A minibinder for the flagellar protein FlgN

The starting design is a 67-residue minibinder that rests two helices against FlgN, a flagellar protein from Gammaproteobacteria. Every structure and binding effect described here comes from computation, with nothing measured.

Target sequence: MPADAELAARAIIESDRHGVEQLRELLLEERAALSARDAAQLEITVQQKLLCLQALDANEAQRRQLLARQHANDWPELLRGMDAALAKDWSMLLERLHEVAQLGEINERIVNRSSRTTSRMLALLRGQIAPVGVYDRSGRTHACGDNRPITSA

Starting binder: MKRLSKKEKKELLKKNAKLAKKKKKEPEEEEEEEEDDDDDEDEVSFNGYMYILFRNQKVVLSFLINL

The binder's second helix makes most of the contacts. It runs from F46, set among the target's W90, L93, L94 and L97, to F63 and L64, beside the target's L42. The lysine-rich first helix and the loop before it follow an adjoining strip, forming salt bridges with FlgN's E43 and D57. Substitutions always refer to the binder, and each step is made on the current lead, the best design up to that point.

Step 1 combines R3→V, K9→N, I52→F and F54→V, for a large predicted loss. The salt bridges from R3 and K9 to the target's E43 disappear, and the neighbouring binder L4 also lets go. F52 adds contact with FlgN's A101, but V54 no longer reaches FlgN's L53. Releasing the binder's N-terminal end is a plausible cause.

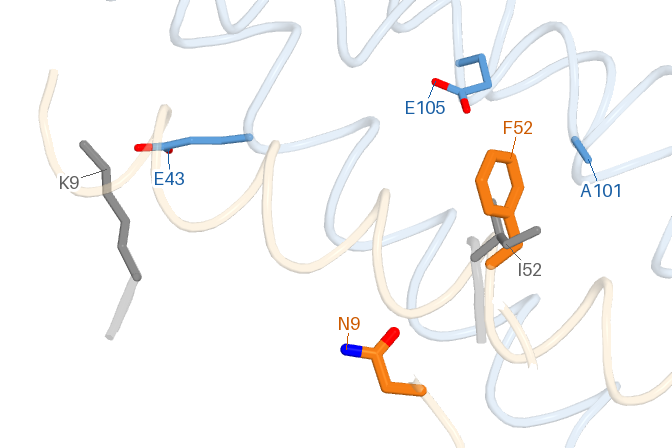
I52→F and K9→N with target E43, A101 and E105; in close-ups, old side chains are gray, new ones orange and target residues blue. In every panel, a dashed line is a polar contact in that particular model; the discussion ignores those that don't recur across predictions.

Step 2 makes N16→V, F46→W, M50→W and Q57→W, and the predicted loss is large. The variant has no reliable placement on the target. F46, M50 and Q57 all lie against FlgN in the lead, so tryptophans at these positions together may be too bulky.

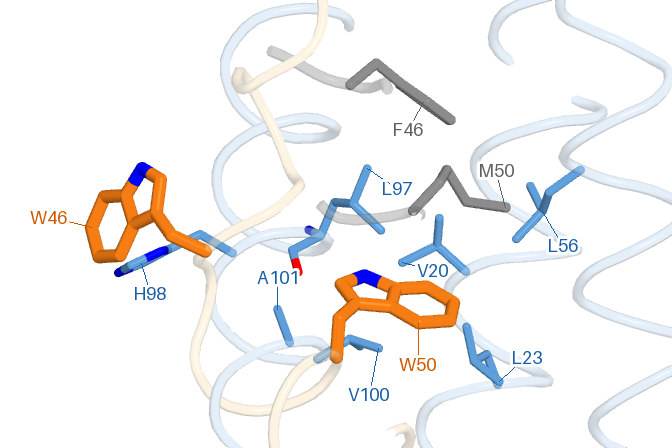
F46→W and M50→W, overlaid on the earlier pose, with target residues including L56, L97 and V100.

In step 3, E26→Y, F54→I, N56→Q and Q57→N bring a predicted gain. Y26 makes no lasting contact, but it removes a negative charge near the target's E60, at the cost of a salt bridge to R64. I54 still meets target L53, Q56 hydrogen-bonds to the backbone of target A101 in place of E105 and E108, and N57 keeps the hydrogen bond to target K49. Binder R55 also pairs with FlgN's E108. The credit cannot be divided, and all four substitutions carry forward.

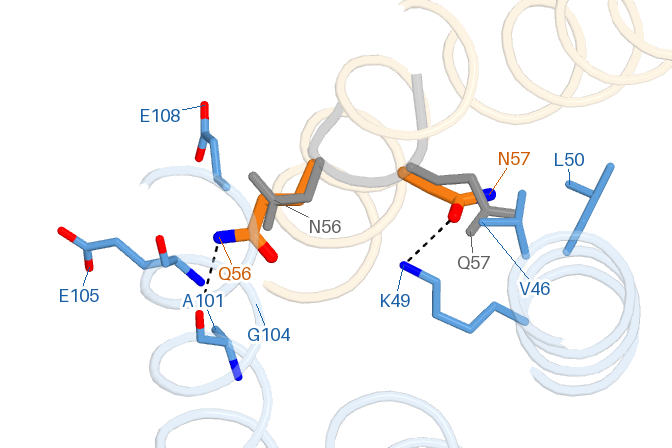
Q57→N and N56→Q with target residues including K49, A101 and G104.

Step 4 introduces K23→Y and V60→T, giving a predicted gain. Y23 replaces a salt bridge to the target's D57 with a hydrogen bond and lies against D57 and E60, while binder K22 now pairs with both acids. Threonine is about the size of valine, so T60 keeps the packing on target L42 and V46 while its hydroxyl bonds to E30. Either match could help, and both join the current lead.

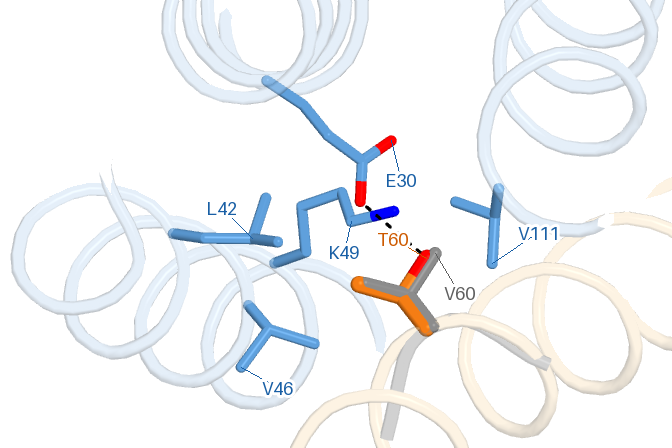
V60→T with target residues including E30, L42 and V46.

Step 5, with L12→A, Y49→M, L61→P and F63→L, produces a large predicted loss. No dependable bound arrangement emerges. Proline may disrupt the second helix where L61 meets target V46, and the step also removes the Y49 hydroxyl that bonds to target H98 and the F63 ring that covers target L42 and V111.

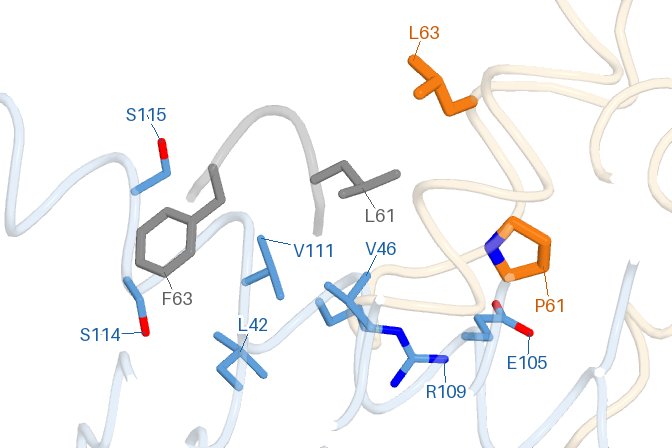
F63→L and L61→P, overlaid on the earlier pose, with target residues including L42, V46 and V111.

N16→P, Y23→F, N57→H and F63→L make up step 6, a large predicted loss. L63 retains target V111 but gives up L42, S114 and S115. F23 and H57 still pack on FlgN, without the hydrogen bonds to its D57 and K49. Proline may also distort the first helix, where K9 loses its salt bridge to target E43.

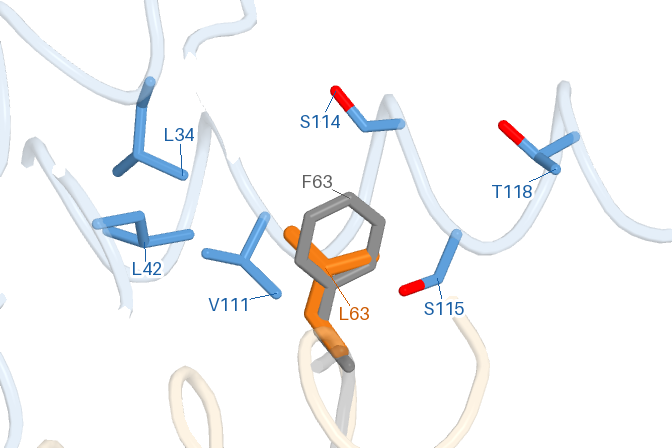
F63→L with target residues including L42, V111, S114 and S115.

Step 7 tries R3→Q, K9→N, L12→I and Y23→L, and a predicted loss follows. N9 hydrogen-bonds to the target's E43, but neither it nor Q3 offers a positive charge. I12 preserves the contact with target Q47, whereas the new leucine at 23 only grazes target D57. Weaker pairing with these acids is a likely explanation.

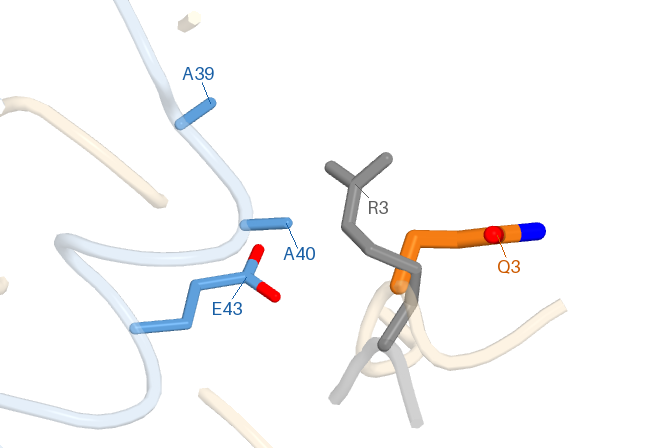
R3→Q with target A39, A40 and E43.

For step 8, N16→T, N47→S, I54→F and N57→L leave predicted binding essentially unchanged. L57 trades the hydrogen bond to target K49 for packing on V46, K49 and L50. S47 bonds to target E60, and F54 meets target L53 as isoleucine does, while T16 has little contact. The lead stays as it is.

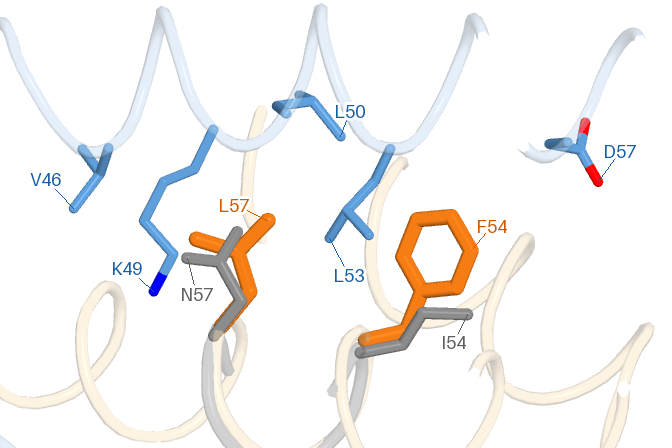
N57→L and I54→F with target residues including K49, L50 and L53.

Step 9 pairs R55→S with N57→L, with no clear predicted gain or loss. Serine gives up the salt bridge to the target's E108, and L57 again settles against target V46, K49 and L50. That salt bridge appears dispensable, at least alongside the leucine.

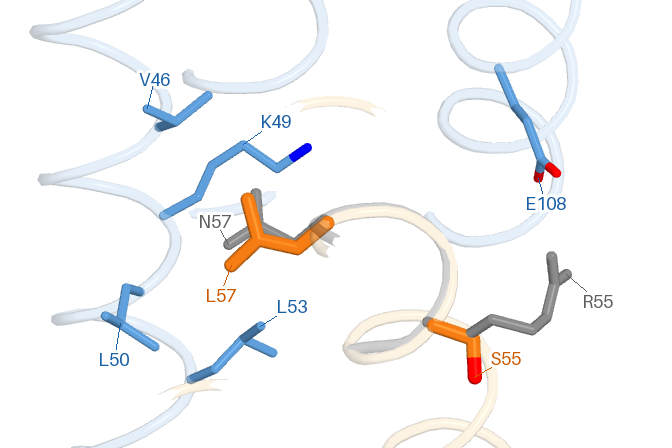
N57→L and R55→S with target residues including V46, K49 and E108.

In step 10, K15→I, Y23→A, N47→S and N57→L result in a predicted loss. I15 gains packing on target L50, L57 sits as before, and S47 only brushes the surface. A23 is too short to reach the target's D57 and E60, and binder K22 loses its salt bridge to E60. The missing tyrosine is a reasonable suspect.

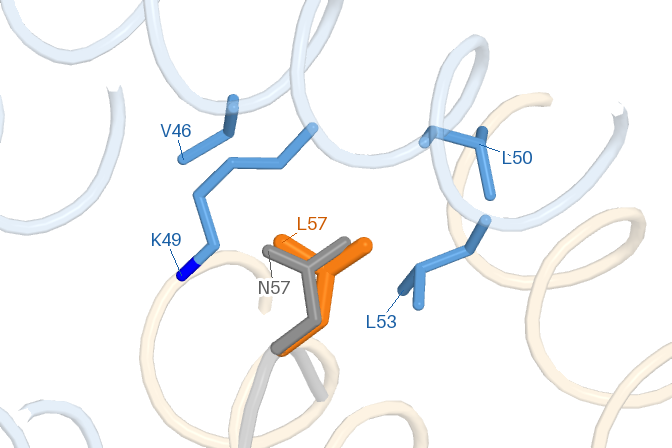
N57→L with target V46, K49, L50 and L53.

Step 11 makes N47→S and V59→T, and the prediction holds level. S47 hydrogen-bonds to target E60. T59 keeps valine's packing on target E108 and V111 and adds a hydrogen bond to E108. Such bonds may do little more than replace those the polar groups would make with water.

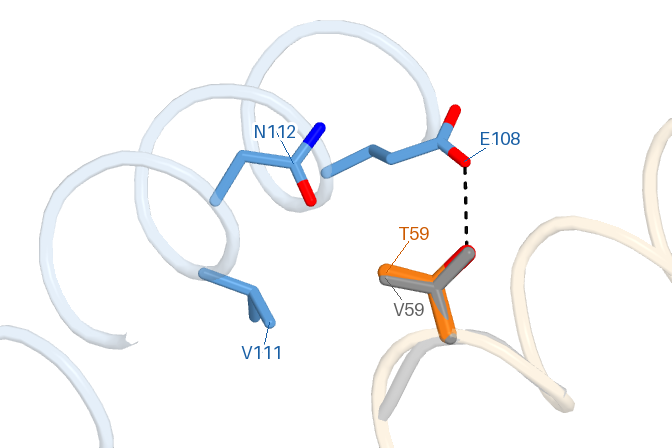
V59→T with target E108, V111 and N112.

N16→F and L19→Y, in step 12, give a predicted loss. F16 extends from target L50 to V46, while Y19 exchanges target L53 for L50. Nearby, binder L4, L12 and K22 lose packing on FlgN, although the very start of the chain gains some. The larger rings may shift the first helix out of its seat.

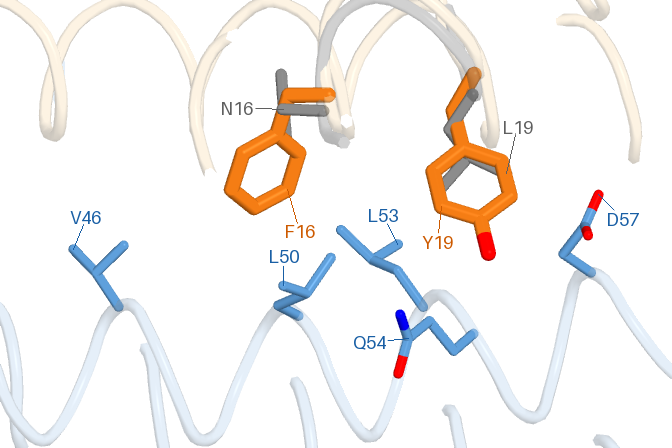
L19→Y and N16→F with target residues including L50, L53 and Q54.

Step 13 introduces M1→L and M50→L, to little predicted effect. L1 scarcely reaches the target. The leucine at 50 keeps methionine's contact with target L56 but drops L53 and D57, which suggests some latitude for a medium-sized hydrophobic residue here.

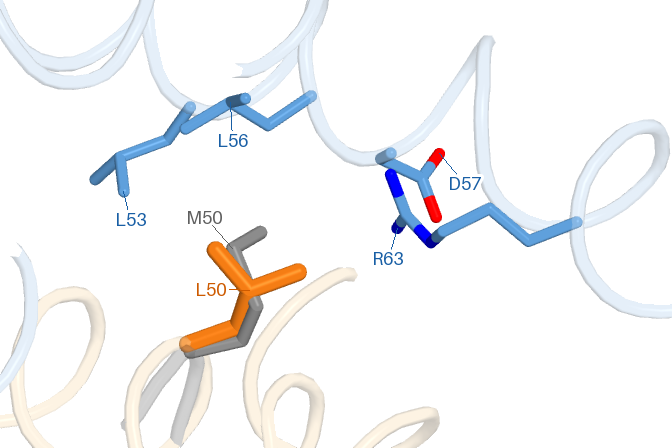
M50→L with target L53, L56, D57 and R63.

Step 14 applies N47→S and N57→L alone, and the predicted result is neutral. S47 bonds to target E60, and L57 lies on target V46, K49 and L50. Since this pair is tolerated, the predicted loss in step 10 points to K15→I, Y23→A or both.

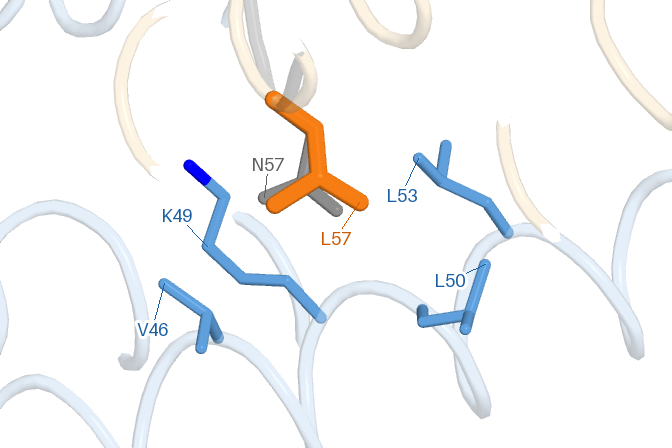
N57→L beside target V46, K49, L50 and L53.

With L53→F and I54→F, step 15 shows no appreciable predicted change. Binder F53 keeps target L23 and V100 and also reaches L53, L97 and A101, while F54 stays on target L53. Binder L19 and K22 lose some packing, which may offset the fuller hydrophobic contact.

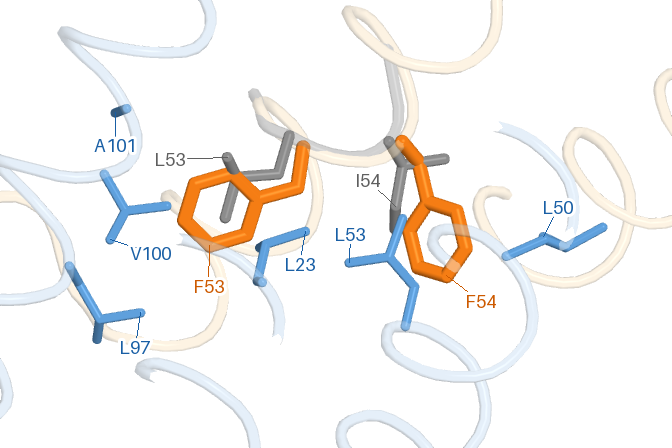
L53→F and I54→F with target residues including L23, L53, L97 and V100.

Step 16 combines Y49→W, L53→W, I54→T and F63→V, and comes out as a large predicted loss. W53 contacts the same residues as F53, but W49 loses the hydrogen bond to target H98, and binder F46 slips away from target W90 and L94. T54 makes little contact, and V63 leaves the patch around target V111. Crowding at one end of the helix and lost packing at the other could both contribute.

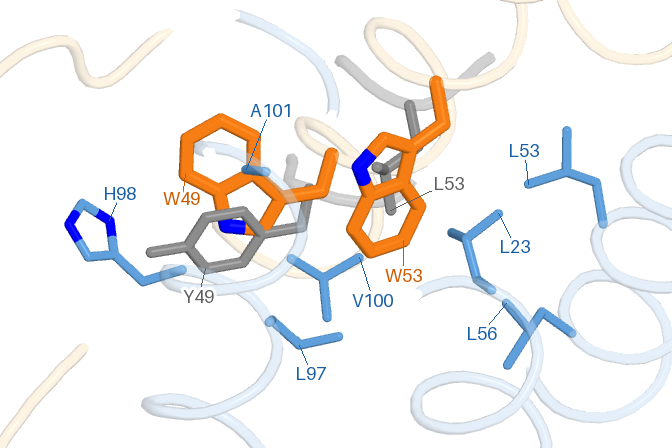
L53→W and Y49→W with target residues including L23, L97 and H98.

In step 17, L12→A, L19→F, I54→V and V59→N yield a large predicted loss. A12 no longer reaches target Q47, and both F19 and V54 largely abandon target L53. N59 exchanges packing on target E108 and V111 for a hydrogen bond to N112. Thinner packing across both helices probably matters, though no substitution is isolated.

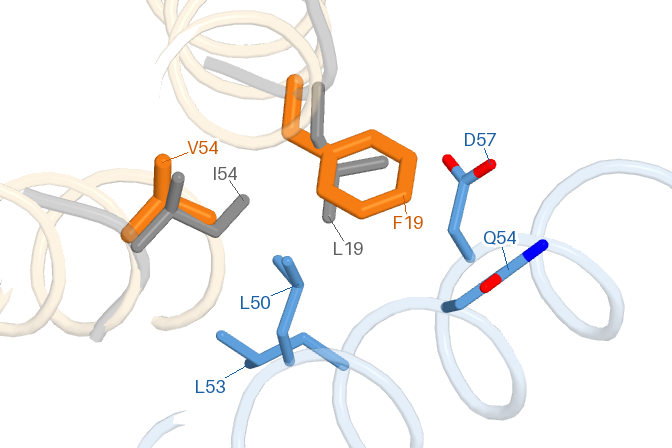
L19→F and I54→V with target L50, L53, Q54 and D57.

The best design overall is the one from step 4, a predicted gain over the start with a confidently modelled interface. It carries K23→Y, E26→Y, F54→I, N56→Q, Q57→N and V60→T.

Final binder: MKRLSKKEKKELLKKNAKLAKKYKKYPEEEEEEEEDDDDDEDEVSFNGYMYILIRQNKVTLSFLINL

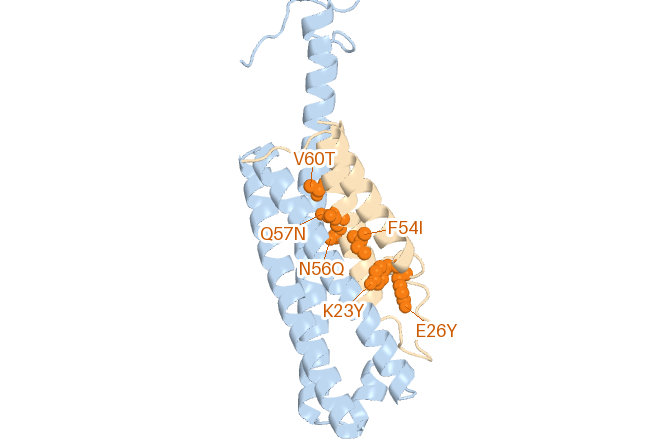
The final complex, with the target pale blue, the binder pale orange and side chains that differ from the start as orange spheres.

Against FlgN, the predictions favor a hydrophobic helix face with aromatic anchors: binder F46 among target W90, L94 and L97, Y49 at target H98, and F63 over target L42 and V111. Leucine or phenylalanine suits binder position 53, methionine or leucine suits 50, and isoleucine or phenylalanine suits 54, with L61 and L64 covering target V46. Threonine at 60 matches the target's E30, while 57 accepts asparagine or leucine and 59 valine or threonine.

Along the adjoining strip, the predictions favor positive charges at binder positions 3, 9 and 22 facing target E43 and D57, tyrosine at 23, and leucine at 19. They disfavor prolines within the helices, several tryptophans at once, rings at both 16 and 19, and smaller side chains at 12, 23, 54 and 63. Each of these preferences is inferred from substitutions made in combination, so the effect of any single one remains uncertain.